Q: How can a small protein grip a surface where hydrophobic patches on strands and a helix lie among many positively charged arginines? The target is a Rad60/SUMO-like domain-containing protein from Anopheles atroparvus, and the binder is a 94-residue minibinder.

Target: MVAIVCSDFPRKIVKVRNQDGFVVCFRTNPNRRFRRLMRVYCDRVGISRNSVHFRFAGKRIYRMDTMASTGMENGATIEVYKQYVFYQ

Starting binder: QSLEEKIAELEKAFSKFESEYRSSGSKDEKAFEEFQEKMTNYLQNFDIEEDDDDDLFIFFIIRRDSSGSVTVAASFEKYKEDDDDDDDDDDDNQ

A model of the two together, with the target as the first chain:
Amino acid sequence: MVAIVCSDFPRKIVKVRNQDGFVVCFRTNPNRRFRRLMRVYCDRVGISRNSVHFRFAGKRIYRMDTMASTGMENGATIEVYKQYVFYQ
Amino acid sequence: QSLEEKIAELEKAFSKFESEYRSSGSKDEKAFEEFQEKMTNYLQNFDIEEDDDDDLFIFFIIRRDSSGSVTVAASFEKYKEDDDDDDDDDDDNQ
Repeated sequence: MVAIVCSDFPRKIVKVRNQDGFVVCFRTNPNRRFRRLMRVYCDRVGISRNSVHFRFAGKRIYRMDTMASTGMENGATIEVYKQYVFYQ
Repeated sequence: QSLEEKIAELEKAFSKFESEYRSSGSKDEKAFEEFQEKMTNYLQNFDIEEDDDDDLFIFFIIRRDSSGSVTVAASFEKYKEDDDDDDDDDDDNQ
């Protein structure tokens, strides 16, 4: 049966915060990759993307993840941590 | 209504929330969390038409310094050039 799919999803709130009191609260499409959200965050905070990593519920998330793929509900908080350089 | 007029409306509301927070004595963590929640709820319910094919980010930034002083800025970012992932060359998934 035909369903109206992800382009009609209500926008949701995701918060991104670091340990220094910076909080950016986004209203975004839950199927949008975090790539641009992460870029906006780093740009507005004034840090290099490579200087931090992002986590949700203790689990690292990546620029290709989405709210939907990570199971984030409306109002979820992403936490930003200083990056240790590890080889992958 | 134009996108600029809607954003100005959002900024006006956030400025009012910021003023209320400053009047409340502002150093209290609970008061800060309530202030953040007010802004979040307003943003969630803000009546603005978003084009399904646009990457419109509407967001606010709260900066809180070591003295407990707070500033707020609302903004938006519009990305509509393309959705390709030409920034994937430093994939560091673990």

A: The binder has to cover those patches while accommodating the charges. All structures and outcomes here come from computation, with none measured in an experiment.

Q: The first candidate is D91E, at a binder loop residue that only grazes target R63. What happens?

A: It is predicted to be harmless. E91 finds no steady partner, and the binder's D88 and D92 lose their bonds to target R63 and R60, suggesting that these loop contacts matter little. The start remains the working design.

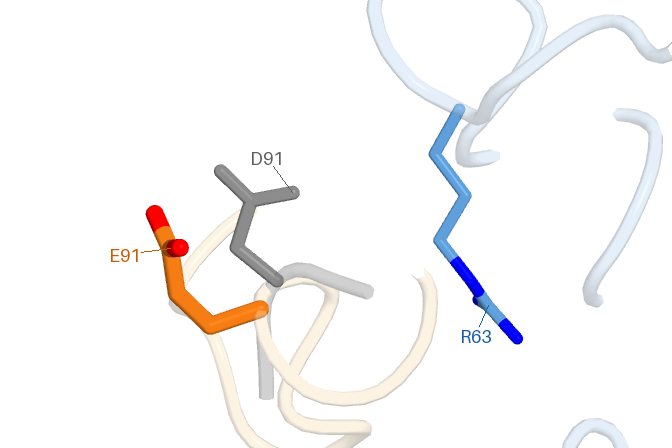
D91E near target R63, with the old side chain gray, the new one orange and target residues blue. Dashes in these pictures mark polar contacts in a single prediction; the text counts only contacts that most of the models share.

Q: What about R64Y+D85F? On the binder's first strand, R64 forms a backbone hydrogen bond with target G21, while D85 in the loop brushes target R33 and R35.

A: The pair is predicted to be harmless and is set aside. Y64 only skims target D20 and G21, and F85 has no lasting contact, so neither ring seems to find a surface to cover.

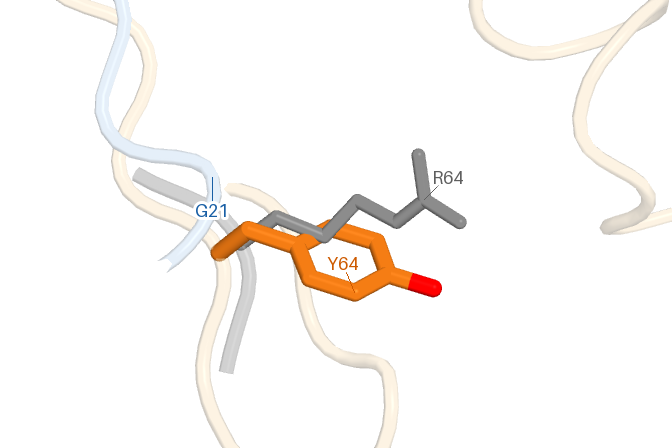
R64Y with target G21.

Q: In E50Y+R63Q, helical E50 starts with salt bridges to target R11 and R27. Binder R63 lies against target F22 and hydrogen-bonds to the backbone of R44.

A: These mutations are predicted to be harmless too, and are not kept. Y50 hardly reaches R11, and Q63 retains only the F22 contact. The lost polar bonds appear dispensable here.

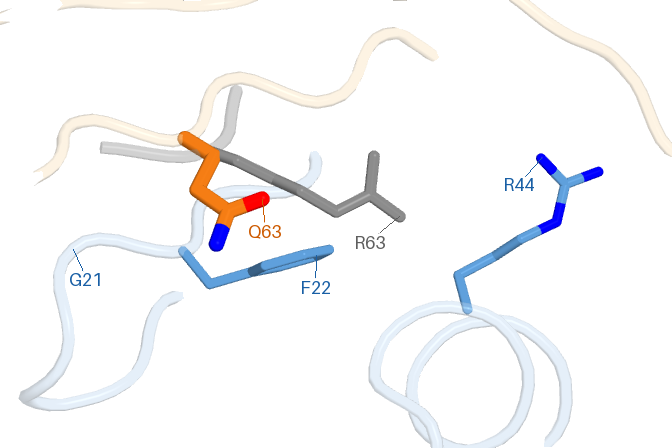
R63Q with target G21, F22 and R44.

Q: And Q94H, at the binder's C-terminus, which has no steady target contact?

A: The prediction is harmless, with no advance. H94 rests on target Y62, but binder D92 loses its salt bridge to target R60, among other shifts that may offset the gain.

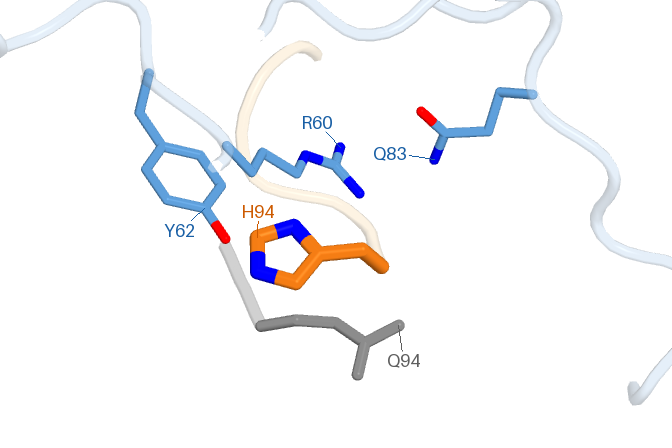
Q94H with target R60, Y62 and Q83, the old binder laid onto the new pose.

Q: E50R+D55F+Y79F alters E50 again, along with helical D55, which pairs with target R36, and loop residue Y79, which lies on target R36 and V40.

A: Together they are predicted to be harmless, leaving the working design unchanged. R50 pairs with target D8, F55 has no stable contact, and F79 sits on target R32 and R36. Binder D53 takes over the bridges to R11 and R27, so neighboring acids can apparently substitute for one another.

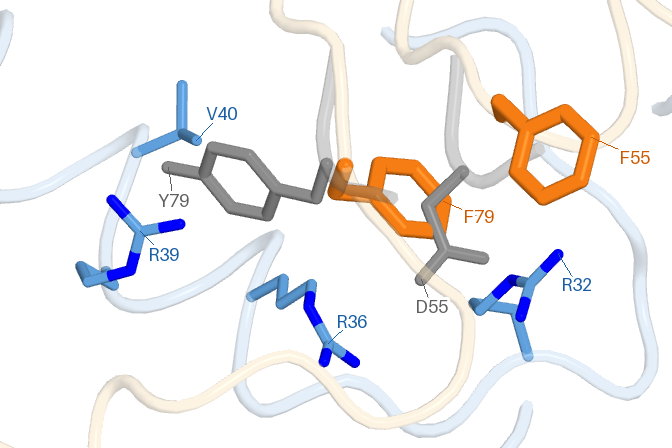
Y79F and D55F with target R32, R36, R39 and V40.

Q: How does L43E+F57Y+I62F fare? Helical L43 packs against target I13, C25 and R27. On the first strand, F57 contacts target R32, R36 and L37, and I62 pairs its backbone with target V23.

A: This candidate is predicted to be very harmful and is dropped. No reliable bound arrangement emerges. Putting a charge against hydrophobic I13 and C25 is a plausible cause, but either of the other mutations could be responsible.

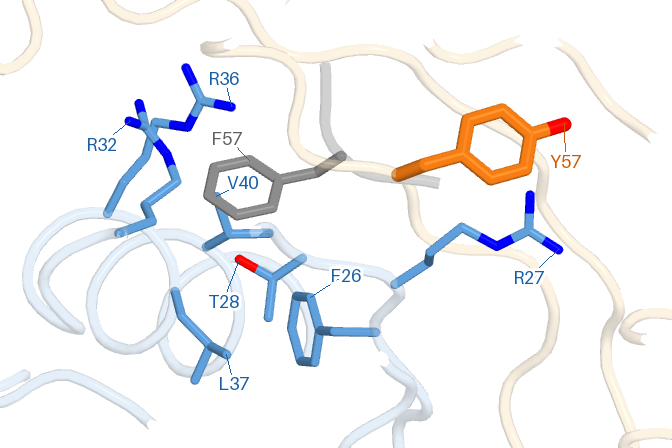
F57Y with target F26, R27, T28, R32, R36, L37 and V40.

Q: Take T40Q+I58V+I62M. Helical T40 touches target I13, K15 and C25, while I58 and I62 form backbone hydrogen bonds with target R27 and V23.

A: The trio is predicted to be harmless and is not adopted. Q40 keeps the packing and adds a hydrogen bond to K15. Both strand bonds survive, probably because main-chain pairing tolerates these similarly hydrophobic side chains.

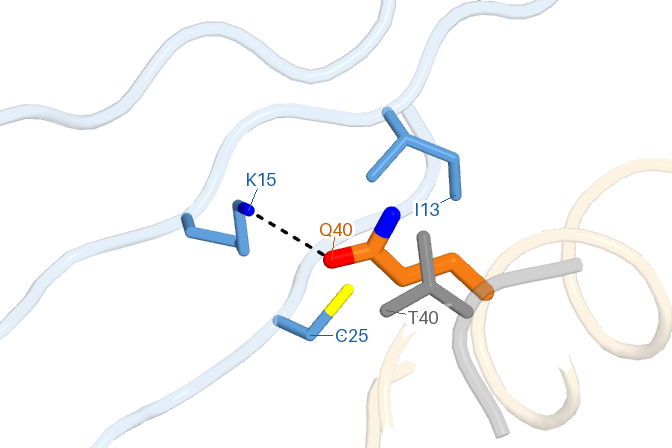
T40Q with target I13, K15 and C25.

Q: L43V+D55R+D86F shortens L43 on its hydrophobic patch and replaces two acids that pair with target R36 and R35, respectively.

A: Harmless is again the prediction, and the working design stays. V43 still holds target R27 but loses I13 and C25, and both salt bridges go. A smaller nonpolar residue seems acceptable at 43, at least in this combination.

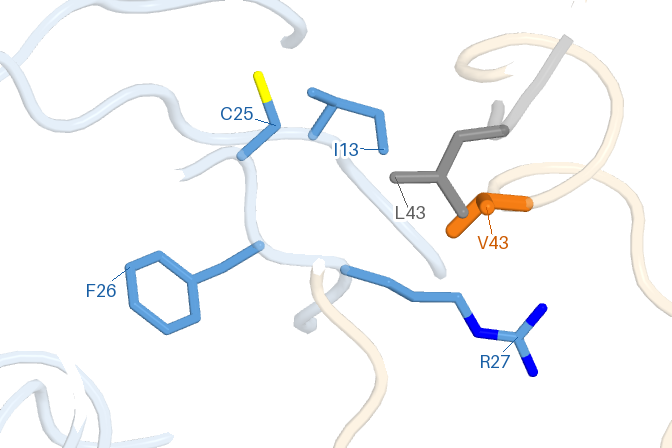
L43V with target I13, C25, F26 and R27.

Q: What of T40I+E77D+D82E? Besides T40, it changes E77 on the second strand, which touches target V40 and pairs with R44, and D82, a loop residue without a steady partner.

A: It is predicted to be harmless and goes no further. I40 covers target I13 and C25, D77 keeps the R44 bridge but leaves V40, and E82 remains unengaged. Position 40 appears to accept polar and nonpolar side chains alike.

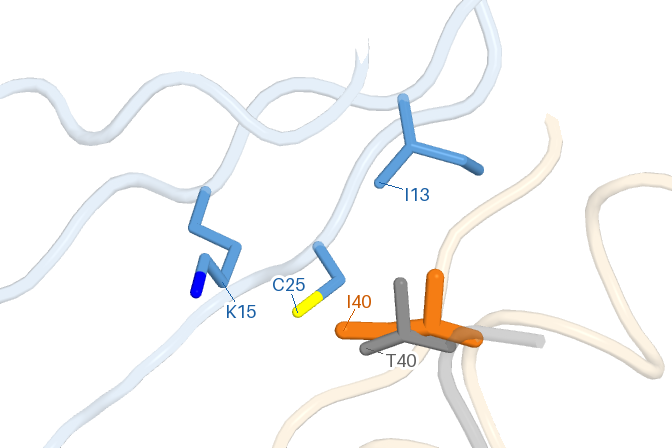
T40I with target I13, K15 and C25.

Q: N45E changes a helical residue that only just reaches target R27. What is the effect?

A: It is predicted to be helpful, and this candidate becomes the working design. E45 also only grazes R27, so direct contacts do not explain the gain. Extra negative charge near a basic surface may contribute.

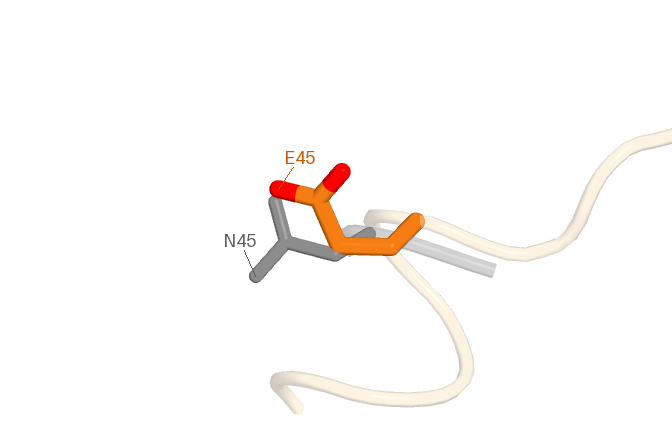
N45E, with no target residue close enough to be drawn.

Q: In this working design, D55 forms a salt bridge with target R32. What does D55N do?

A: The mutation is predicted to be harmful and is discarded. N55 has no steady contact, and binder D53 displaces E50 at target R11. Losing the charge may matter here, although D55F and D55R were tolerated in earlier combinations, so the need for an acid seems to depend on context.

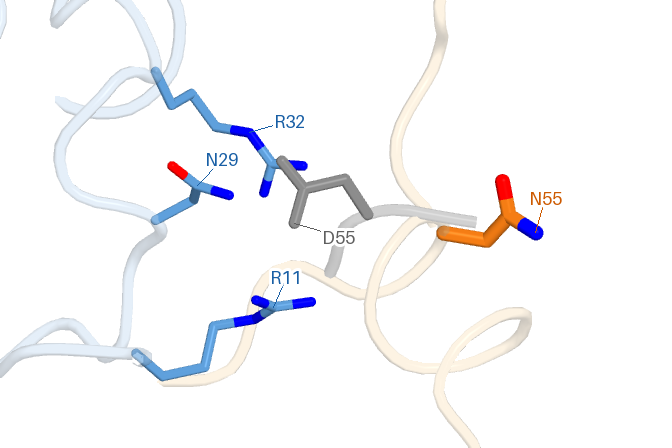
D55N with target R11, N29 and R32.

Q: Now Q44Y. Helical Q44 lies against target I13 and hydrogen-bonds with R11, R27 and N74.

A: This one is predicted to be harmless and is not retained. Y44 packs against R11 and I13 and has backbone bonds to R11 and R27, but loses N74. Added packing may balance the missing bond.

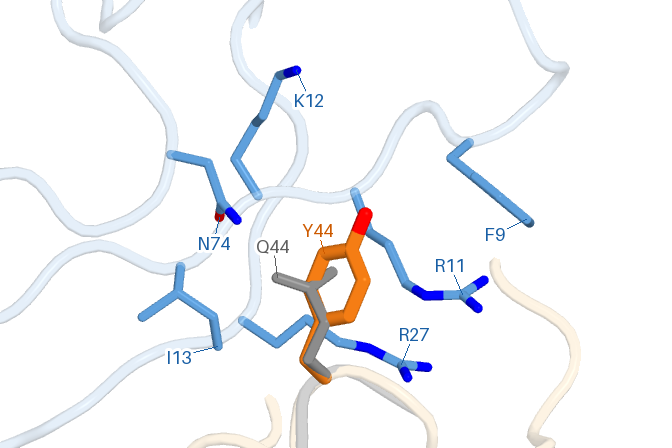
Q44Y with target F9, R11, K12, I13, R27 and N74.

Q: E49L+I61W combines a loop position lacking steady contact with a strand residue that rests on target F22, V24 and R44.

A: The combination is predicted to be harmful, so it is left behind. L49 stays unengaged and W61 touches the same residues, leaving the decline unexplained by contacts. Tryptophan's bulk or the lost negative charge could be at fault.

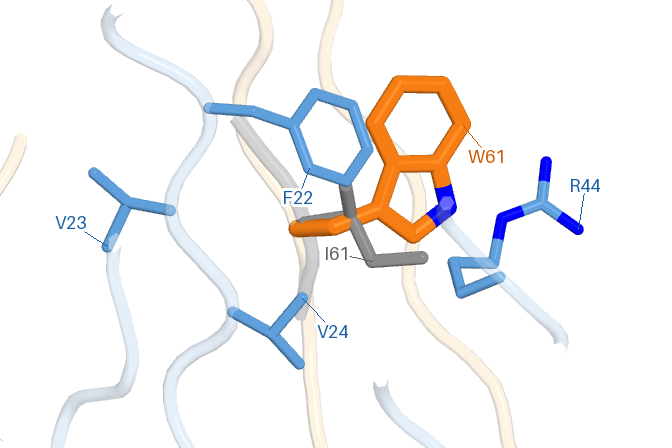
I61W with target F22, V23, V24 and R44.

Q: And L56Y, where the first strand brushes target R27?

A: It is predicted to be harmless, and the working design stands. Y56 makes no lasting target contact, so the ring probably has little to add.

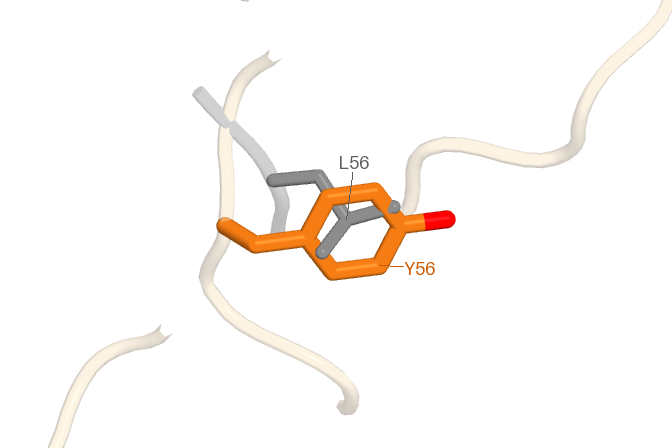
L56Y, with no target residue close enough to be drawn.

Q: Q44D+F57L revisits Q44, with its hydrogen bonds and I13 contact, and F57, which lies on target R32, R36 and L37.

A: The pair is predicted to be helpful and becomes the working design. D44 keeps target I13 and N74. L57 leaves R32 and nestles among F26, T28, R36 and L37, while binder Y79 gains a hydrogen bond to T28 and D83 pairs with R36. Leucine may fit this hollow better, and aspartate adds favorable charge, but their contributions cannot be separated.

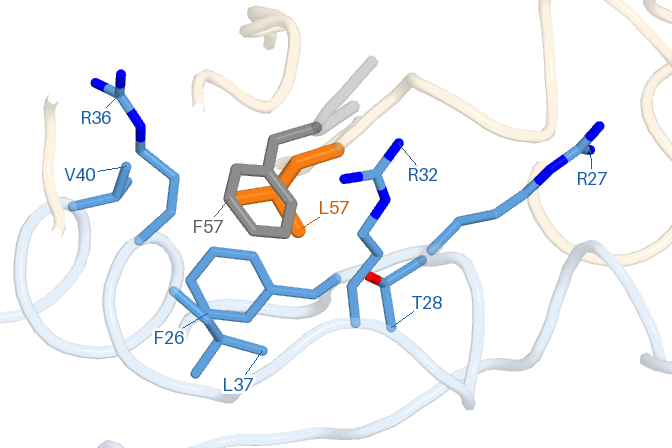
F57L with target F26, R27, T28, R32, R36, L37 and V40.

Q: F46D changes a loop residue whose backbone hydrogen-bonds to target R27. How does it do?

A: It is predicted to be severely harmful and is rejected, with no dependable pose. Aspartate could make the same backbone bond, so that contact does not explain the result. The ring may support the binder's own fold.

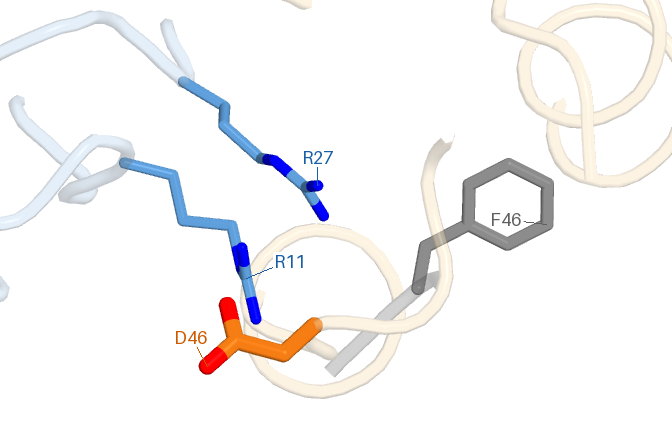
F46D with target R11 and R27, the variant laid onto the earlier design's pose.

Q: Consider F59Y+D87S+D89E. Strand residue F59 packs against target V24, F26, V40 and R44. In the loop, D87 skims target R35 and R63, and D89 has no steady partner.

A: These mutations are predicted to be helpful and are carried forward. Y59 preserves the packing and adds a hydrogen bond to R44, while S87 and E89 make no stable contact. The new hydroxyl is the likeliest reason, though it is not tested alone.

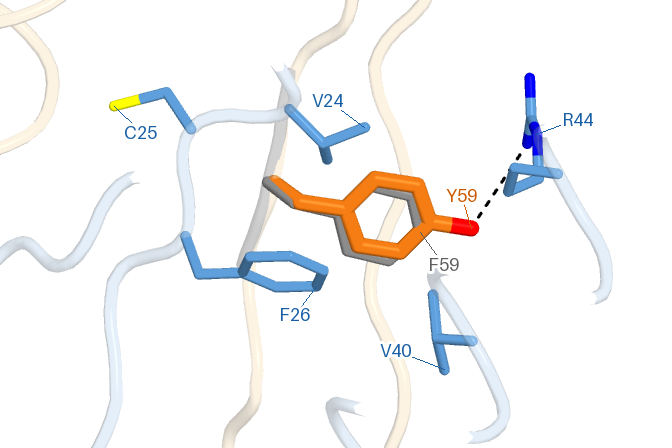
F59Y with target V24, C25, F26, V40 and R44.

Q: What about I48K, at a loop residue lightly touching target R11 and R27?

A: It is predicted to be harmful and is not kept. K48 grazes only R27, and nearby contacts rearrange, with binder D51 replacing D53 as that arginine's partner. Lysine may be repelled by the arginines, or the loop may need isoleucine's packing.

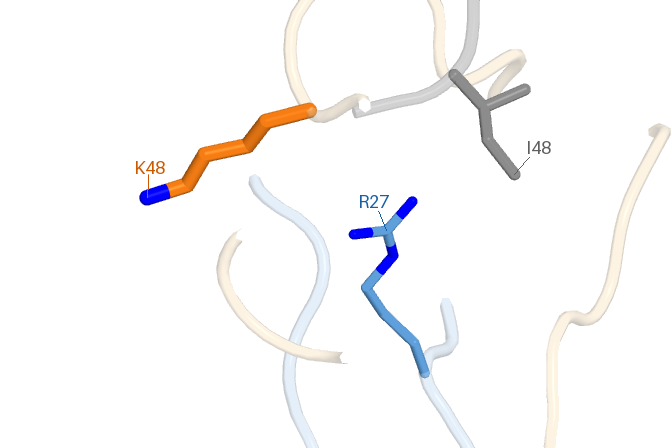
I48K with target R27, the old binder laid onto the new pose.

Q: Which design is best overall?

A: It carries Q44D+N45E+F57L+F59Y+D87S+D89E. It is predicted to be far better than the start, and its interface is modelled with confidence.

Final binder: QSLEEKIAELEKAFSKFESEYRSSGSKDEKAFEEFQEKMTNYLDEFDIEEDDDDDLLIYFIIRRDSSGSVTVAASFEKYKEDDDDDSDEDDDNQ

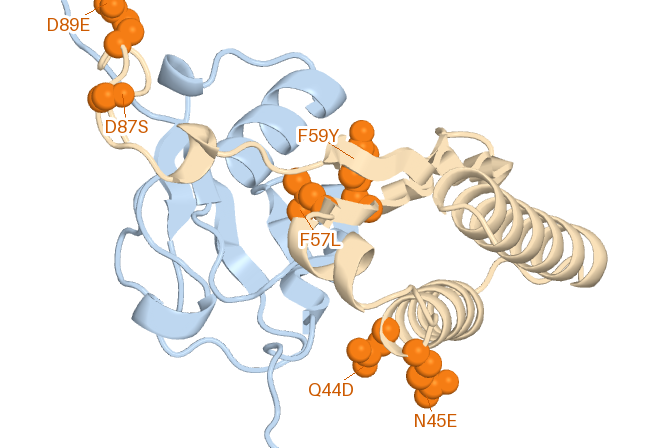
The whole final complex, with the target pale blue, the binder pale orange and side chains that differ from the start as orange spheres.

Q: What does this target want from a binder?

A: The predictions favor a strand whose backbone, at binder positions 58 and 60, pairs with target R27 and C25. Its side chains cover the neighboring hydrophobic surface: leucine at 57 against target F26 and L37, tyrosine at 59 over V24, F26 and V40 with a hydrogen bond to R44, and isoleucine at 61 on F22 and V24. A helix adds nonpolar 43 and aspartate 44 beside target I13, followed by phenylalanine at loop position 46.

Around this core, the predictions favor acids, including binder E45, D53 facing target R11 and R27, and D55 facing R32, although many individual salt bridges are replaceable. They argue against aspartate at 46, lysine at 48 and asparagine at 55. Charge at 43 and bulky rings at 61 or 62 are suspect only from combined mutations, and aromatic residues added at the fringe bring no predicted benefit.